Biochemist: The surface this binder covers on small ribosomal subunit protein uS8c, from Pyropia yezoensis, spans strands, loops and a little helix, mixing hydrophobic side chains with charged, mostly basic ones. The binder is an 89-residue minibinder.

The target sequence is: MVVNDTIADMLTRIRNANLARHQIVQVPATKMTCNMATVLKEEGFVQNFEQMGEGIETHLMISLKYNGKNRQPVITALKRISKPGLRVYANHKELPRVLGGLGIALISTSRGVMTDRQARHDGLGGEILCYIW

The starting binder is: SDEEPRRITEEAKRQSEELIREFEEYLDSGDTEQDEEAEEYFERRQDNILKDLLERMPEDHAAEAVEAMREHFRRFNELIDRLEERKRQ

Backbone model:
């Protein structure tokens, strides 16, 4: 089965794993999912990740993060924005502003996947992949 | 049906327009004493508008909703830039 939207598939797997309180979620590894996982780790939404497997079976093992006392997922929501049937682009002046604590937008730019904040700081626009909070 | 997603989007636009007017009035007042608090207040308000829009929007309409809000993002970012520049002076 070919997945038509690997980003949406990744977000759904993470959402389901958080609902089930799993420590680890497995997603197919692509350049995009690896880049997204890197930003999620850097922003503190996931604990860590590791690429495993070979060839078409290559996957990411993502260690999910939970708040200490209540064991609530650090990621409370994931919303896919740009999708194959309707791509959403913005220049750096049009990017949504998201302050820490409320969330991030992941932007696919000419220099890679980064947060809305980093893209704006670098003067870059791009495709708004998803919103996470 | 497209009626509910459109209604949700138009509501978010109205809220953002009202916030932008409030922000403009703050900047025009000339009173800079609370600029740090004001920046946090306006950014929090705009972020909540976007979050509410996305939480209420069906998944298959999120792209259209964000596209419809691009001009409001631009206008709001312009006001934040003005406030940040004023704070540096």
């Amino acid at each position: 089965m070919v997945v038509n939207d690997t980003i949406a598939d990744m977000l759904t797997r993470i959402r389901n794993a958080n609902l089930a309180r799993h420590q680890i979620v497995q997603v197919p590894a692509t350049k995009m999912t690896c880049n997204m996982a890197t930003v999620l780790k850097e922003e503190g939404f996931v604990q860590n990740f590791e690429q495993m497997g070979e060839g078409i079976e290559t996957h990411l093992m993502i260690s999910l993060k939970y708040n200490g006392k209540n064991r609530q997922p650090v990621i409370t929501a994931l919303k896919r924005i740009s999708k194959p049937g309707l791509r959403v682009y913005a220049n750096h002046k049009e990017l949504p502003r998201v302050l820490g604590g409320l969330g991030i937008a992941l932007i696919s730019t000419s220099r890679g996947v980064m947060t809305d904040r980093q893209a704006r700081h670098d003067g870059l626009g791009g495709e708004i992949l998803c919103y996470i909070w | 049906s497209d009626e509910e997603p459109r209604r949700i989007t138009e509501e978010a636009k109205r809220q953002s327009e009202e916030l932008i007017r409030e922000f403009e009035e703050y900047l025009d007042s000339g009173d800079t004493e609370q600029d740090e608090e004001a920046e946090e207040y306006f950014e929090r308000r705009q972020d909540n508008i976007l979050k509410d829009l996305l939480e209420r929007m069906p998944e298959d309409h999120a792209a259209e909703a964000v596209e419809a809000m691009r001009e409001h993002f631009r206008r709001f970012n312009e006001l934040i830039d003005r406030l940040e520049e004023r704070k540096r002076q």

How do they meet?

Structural biologist: The binder uses its second and third helices and the loop between them. All structures and effects on binding here are computed with a model, not measured. Each candidate is compared with the current lead, initially the starting binder.

Biochemist: What does K51I do in the binder's second helix?

Structural biologist: It performs about the same in silico, so the current lead stays. Both lysine and isoleucine rest against the target's W133. The hydrocarbon portion of lysine may already supply what that ring needs.

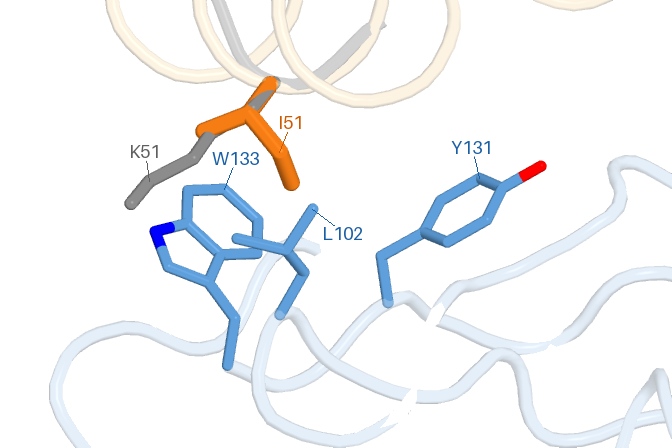
K51I, with the old side chain in gray, the new one in orange, and target residues L102, Y131 and W133 in blue. Each close-up shows one of several predicted models, with close polar atoms joined by dashes; only those that persist from model to model count as bonds in the text.

Biochemist: And R44Y, in the same helix?

Structural biologist: The calculation disfavors it, and arginine stays. R44 only grazes the target's L99, and the tyrosine cannot be placed reliably, so the contacts don't explain the loss.

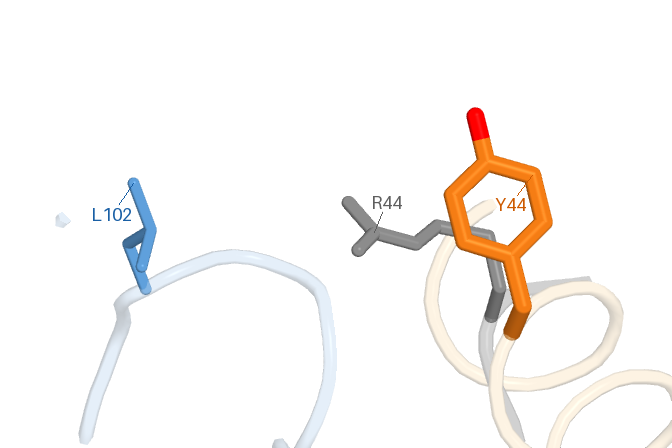
R44Y, shown with target residue L102.

Biochemist: How does D47A fare, a turn farther along?

Structural biologist: This candidate is more likely to bind, by the model, and becomes the current lead. Aspartate lies against the target's V98 and L102, whereas alanine just brushes target residues R97, L99 and L102. The binder's R44 also settles against L99. The benefit plausibly comes from removing a charge from hydrophobic surroundings, and alanine suits a helix well.

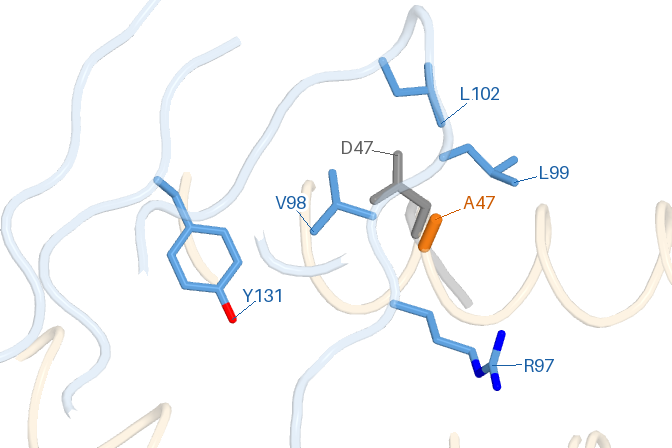
D47A, with target residues R97, V98, L99 and L102.

Biochemist: What about E59D, in the binder's connecting loop?

Structural biologist: The calculation has no real preference, so glutamate stays. E59 hydrogen-bonds to the backbone of the target's R80, while the shorter aspartate forms a salt bridge with the target's K79. One polar contact seems to compensate for the other.

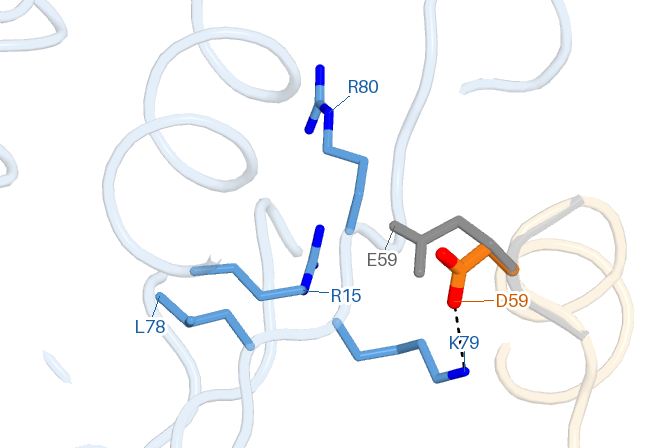
E59D, with target residues R15, L78, K79 and R80.

Biochemist: E67R reverses a charge in the third helix. What happens?

Structural biologist: It outperforms the current lead in silico and is carried forward. Glutamate hardly reaches the target's V88, but arginine lies along target L86 and hydrogen-bonds to the backbone of target R87. Its length and hydrogen-bond donors probably suit that loop. The gain comes even though the binder's R70 loses its salt bridge to the target's E94.

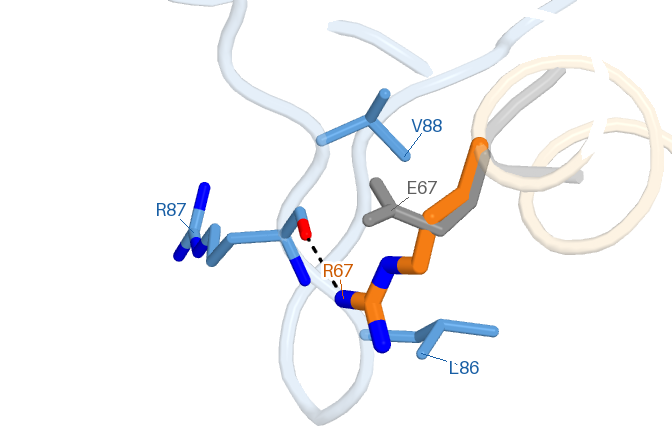
E67R, with target residues L86, R87 and V88.

Biochemist: How does E59D do with R67 in place?

Structural biologist: Again it comes out level in silico and is not kept. The same exchange occurs, with a salt bridge to target K79 replacing the hydrogen bond to the backbone of target R80.

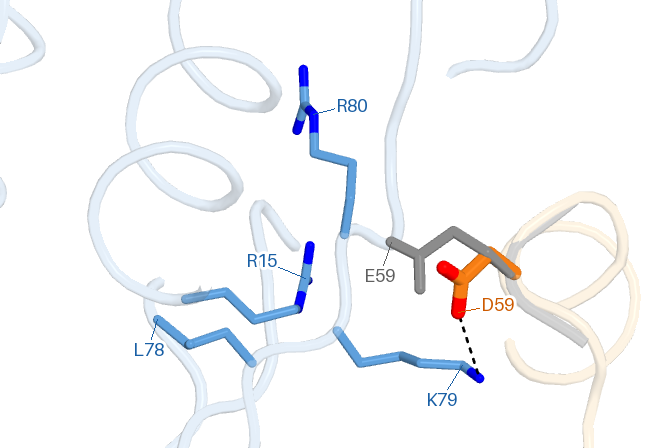
E59D in the binder carrying R67, with target residues K79 and R80.

Biochemist: And R70L, in the third helix?

Structural biologist: The calculation favors it, and leucine joins the current lead. Arginine hydrogen-bonds to the backbone of the target's Y89 and leans on its E94. Leucine keeps only the contact with E94. I infer that a compact hydrophobic side chain fits here well enough to outweigh the lost hydrogen bond.

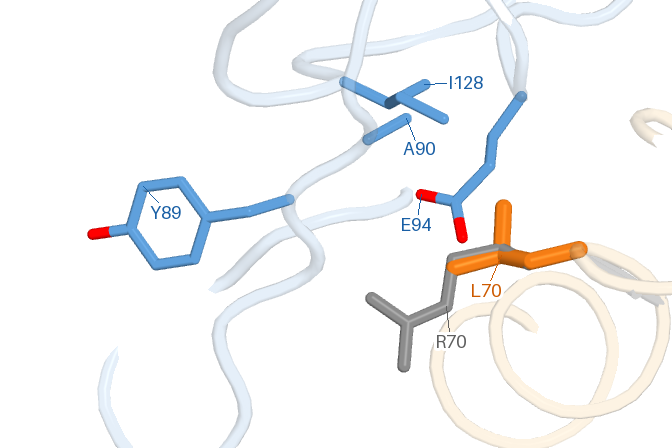
R70L, with target residues Y89, A90, E94 and I128.

Biochemist: What comes of D81E, farther down that helix?

Structural biologist: It is about as likely to bind, by the model, so aspartate remains. In this comparison D81 makes only glancing contact with the target's R97, and glutamate finds no consistent partner. There seems to be little to lose.

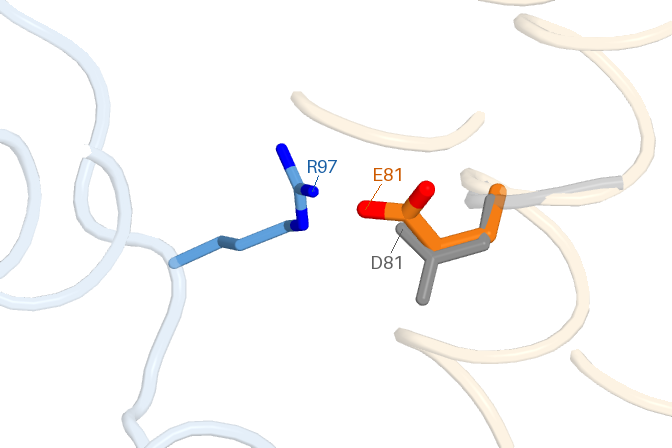
D81E, shown with target residue R97.

Biochemist: And the neighboring substitution, I80A?

Structural biologist: It roughly ties in silico, and isoleucine is retained. Either side chain touches the target's R97, and with alanine the binder's L50 also meets target P96. The full bulk of isoleucine appears unnecessary.

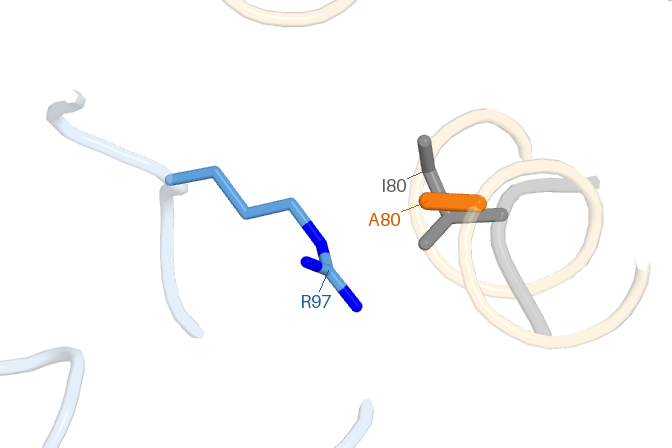
I80A, shown with target residue R97.

Biochemist: What does N77E do, also in the third helix?

Structural biologist: It underperforms in silico and is set aside. Asparagine hydrogen-bonds to the target backbone at K93 and L95, and both touches and hydrogen-bonds to target R97. Glutamate instead rests on K93 and forms salt bridges with the target's R97 and R120, while binder L50 gains contact with target P96. An amide can donate hydrogen bonds to backbone carbonyls and a carboxylate cannot, which may be why the salt bridges fall short.

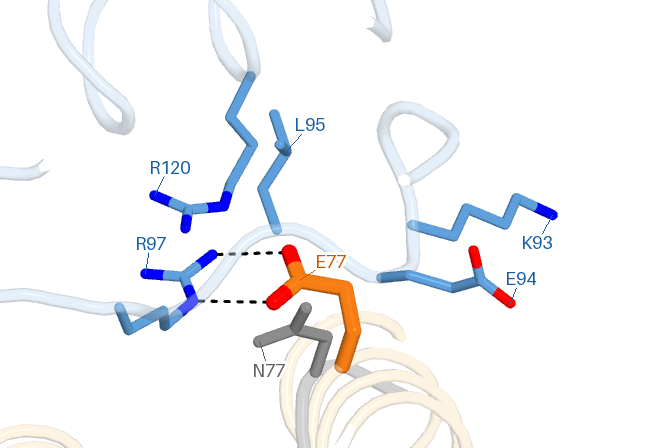
N77E, with target residues K93, L95, R97 and R120.

Biochemist: Back in the second helix, how about E43R?

Structural biologist: This candidate is far less likely to bind, by the model, so E43 stays. Glutamate forms a salt bridge with the target's R97, and arginine puts a positive charge beside that same residue. Turning attraction into repulsion is the likely cause.

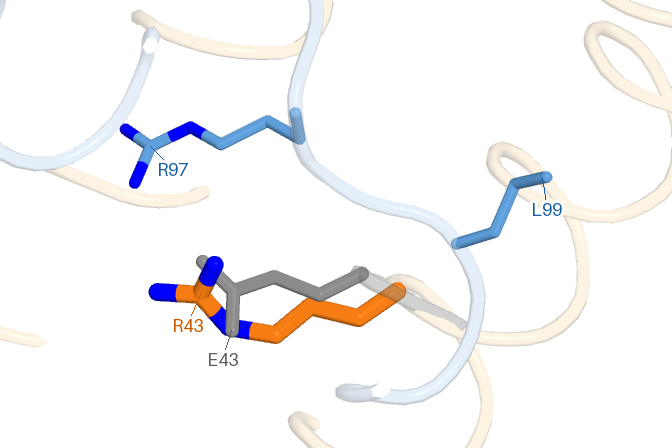
E43R, with target residues R97 and L99.

Biochemist: What about A62F, early in the third helix?

Structural biologist: The calculation rates it about equal, leaving the current lead unchanged. Alanine touches the target's K79, and phenylalanine reaches its I81 as well. However, the binder's L54 and M57 lose their backbone hydrogen bonds to K79, and binder R44 loses contact with target L99. Those losses may cancel the extra packing.

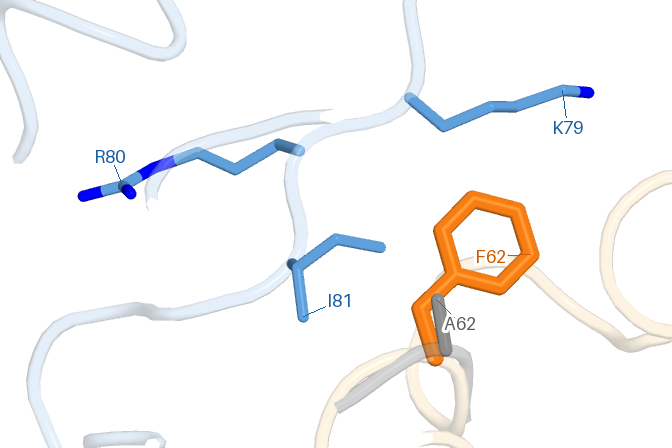
A62F, with target residues K79, R80 and I81.

Biochemist: And D60A, in the loop?

Structural biologist: It makes little difference in silico and is not adopted. Position 60 hydrogen-bonds to the target's K83 through its own backbone, which alanine can do equally well. The binder's E59 loses a salt bridge to target K79, with no evident net cost.

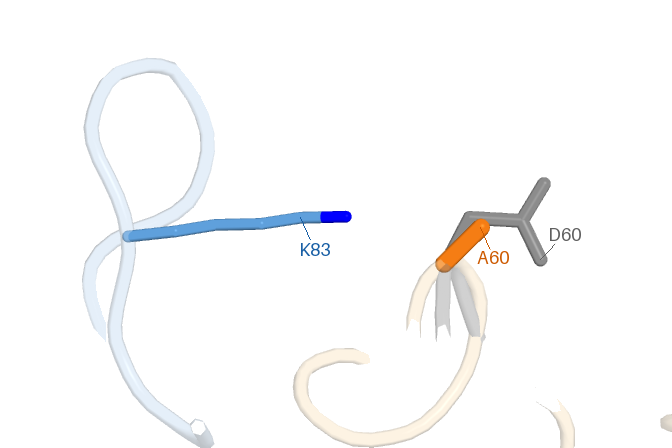
D60A, shown with target residue K83.

Biochemist: What happens with A47G?

Structural biologist: Glycine is disfavored by the calculation, so alanine holds its place. Here alanine sits against the target's L99, while glycine only skims that residue and target R97. Removing the methyl group probably sacrifices a small hydrophobic contact and makes the helix less stable.

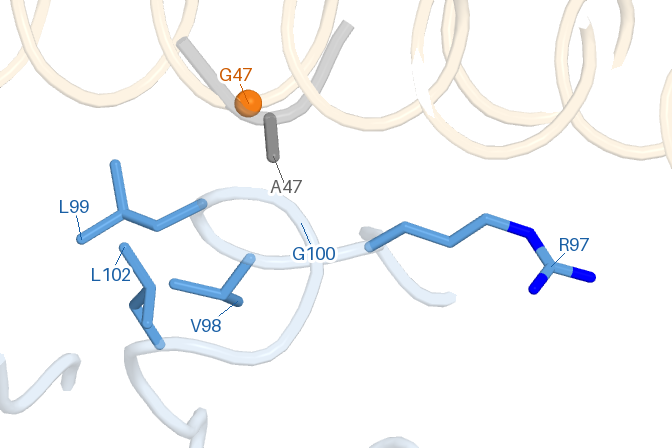
A47G, with target residues R97, V98, L99 and L102.

Biochemist: How does N77R compare?

Structural biologist: It underperforms by a wide margin in silico, and asparagine stays. The hydrogen bonds to target K93, L95 and R97 disappear. Arginine presses against target R120, with its positive charge close to both that residue and R97. The binder's F76 and I80 also lose contact with R97, and its E59 loses the salt bridge to target K79. New packing of binder E43 on R97 and binder L50 on target P96 does not make up for this. Since both charged replacements fare poorly, the site seems to need the small neutral amide, with repulsion an added penalty for arginine.

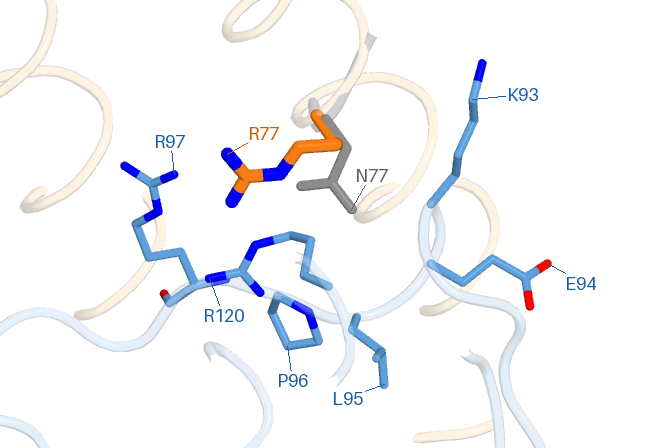
N77R, with target residues K93, L95, R97 and R120.

Biochemist: And I80M?

Structural biologist: By the model, it is neither more nor less likely to bind, and the current lead stands. Methionine lies against the target's R97 as isoleucine does, and the binder's E84 gains a salt bridge to that arginine. Together with the alanine result, this suggests position 80 tolerates nonpolar side chains of different sizes.

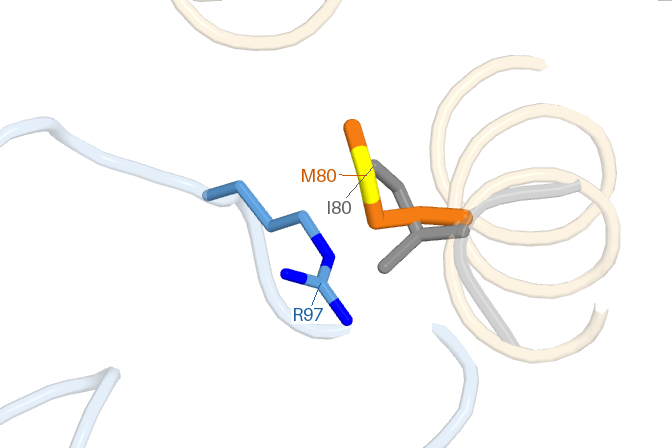
I80M, shown with target residue R97.

Biochemist: What does the charge reversal R74E do in the third helix?

Structural biologist: It is favored by the calculation and enters the current lead. Arginine scarcely meets the target's K93 and E94, whereas glutamate packs against both. An acid may suit the positive K93 and this generally basic surface. It also sits near the negative E94, though, so charge is only a partial explanation.

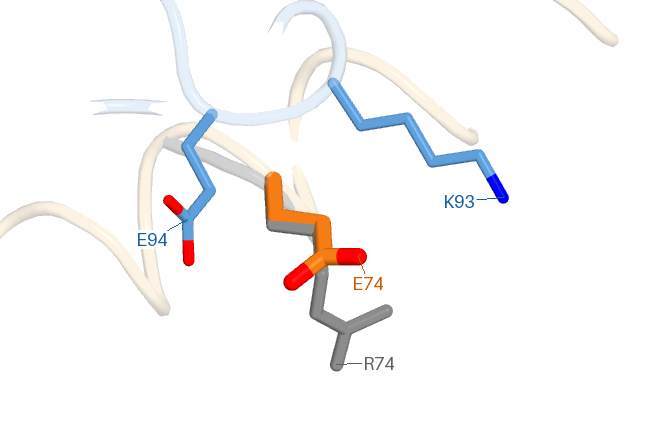
R74E, with target residues K93 and E94.

Biochemist: What about L70N?

Structural biologist: The calculation strongly disfavors it, and leucine is kept. Asparagine gives up the packing on target E94 and hydrogen-bonds to the backbone of target Y89. Elsewhere, binder F73 gains contact with E94, and binder L54 loses contact with target I81. Arginine and asparagine both make the Y89 bond and both trail leucine, which suggests that nonpolar packing matters more here.

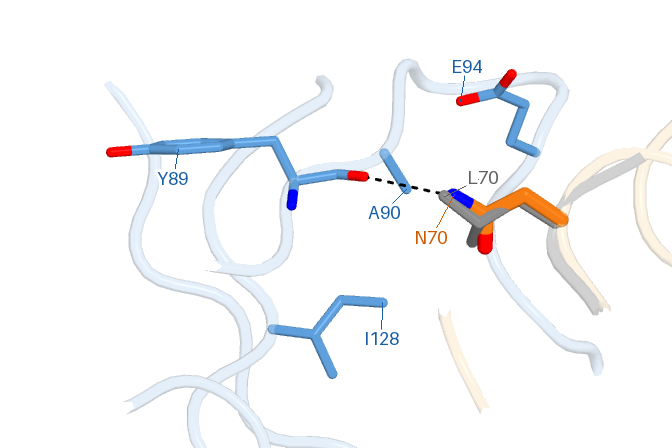
L70N, with target residues Y89, A90, E94 and I128.

Biochemist: And A47D, which restores the starting residue?

Structural biologist: That candidate is less likely to bind, by the model, so alanine remains. Alanine lightly touches the target's R97, V98, L99 and L102, while aspartate rests on V98 and hydrogen-bonds to the L99 backbone. Binder E84 gains a salt bridge to R97, but binder N77 loses its hydrogen bond to that arginine, and binder L54 parts from target I81. As in the earlier comparison, placing a carboxylate against this hydrophobic loop appears to cost more than its contacts return.

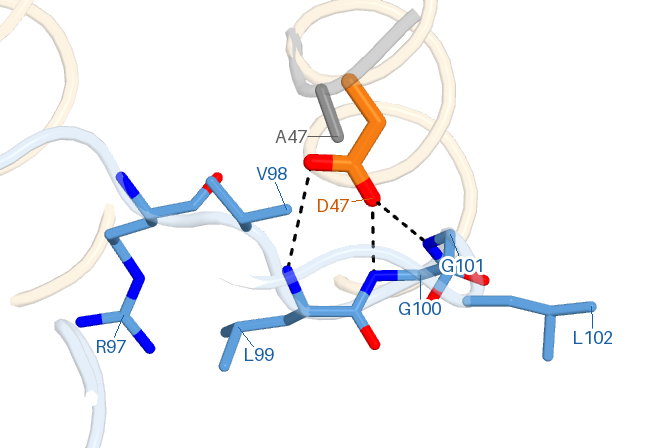
A47D, with target residues R97, V98, L99 and L102.

Biochemist: Which design comes out best overall?

Structural biologist: The one carrying D47A, E67R, R70L and R74E. It far outperforms the starting binder in silico, and its interface is predicted with confidence.

Its sequence is: SDEEPRRITEEAKRQSEELIREFEEYLDSGDTEQDEEAEEYFERRQANILKDLLERMPEDHAAEAVRAMLEHFERFNELIDRLEERKRQ

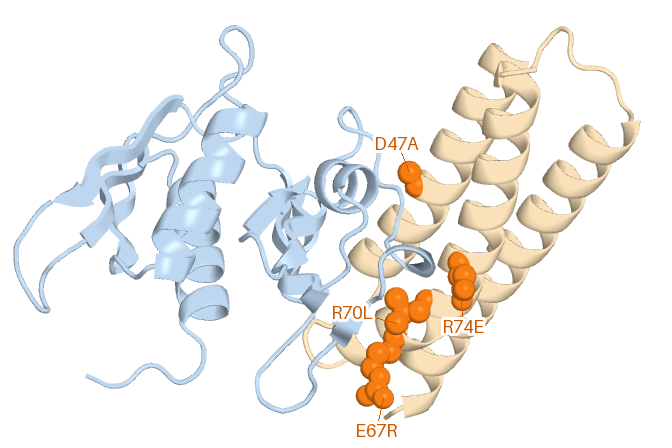
The whole final complex, with the target in pale blue, the binder in pale orange, and the side chains that differ from the start as orange spheres.

Biochemist: So what does this target want from a binder?

Structural biologist: Around the target's R97, the predictions favor an acid at binder position 43 and asparagine at 77, where it can hydrogen-bond to the target backbone. They favor alanine at 47 beside the hydrophobic loop, leucine at 70, and glutamate at 74. Arginine is preferred at 67, although in the final complex it rests on target V88, so its earlier backbone hydrogen bond may not be the reason.

The modelled interface also relies on binder L50, K51, L54 and E55 covering the target's Y131 and W133, on binder V66 and F73 meeting target I81 and P96, and on the binder loop hydrogen-bonding to target K79 and K83. Most of those positions are not varied here, so their preferences remain open. The substitutions at binder positions 51, 59, 60, 62, 80 and 81 change little.

The predictions argue most strongly against arginine at 43 or 77 and asparagine at 70, and also against glutamate at 77, tyrosine at 44, and aspartate or glycine at 47. On this surface, they favor matching each side chain's size and polarity to its surroundings over simply adding hydrogen bonds or salt bridges.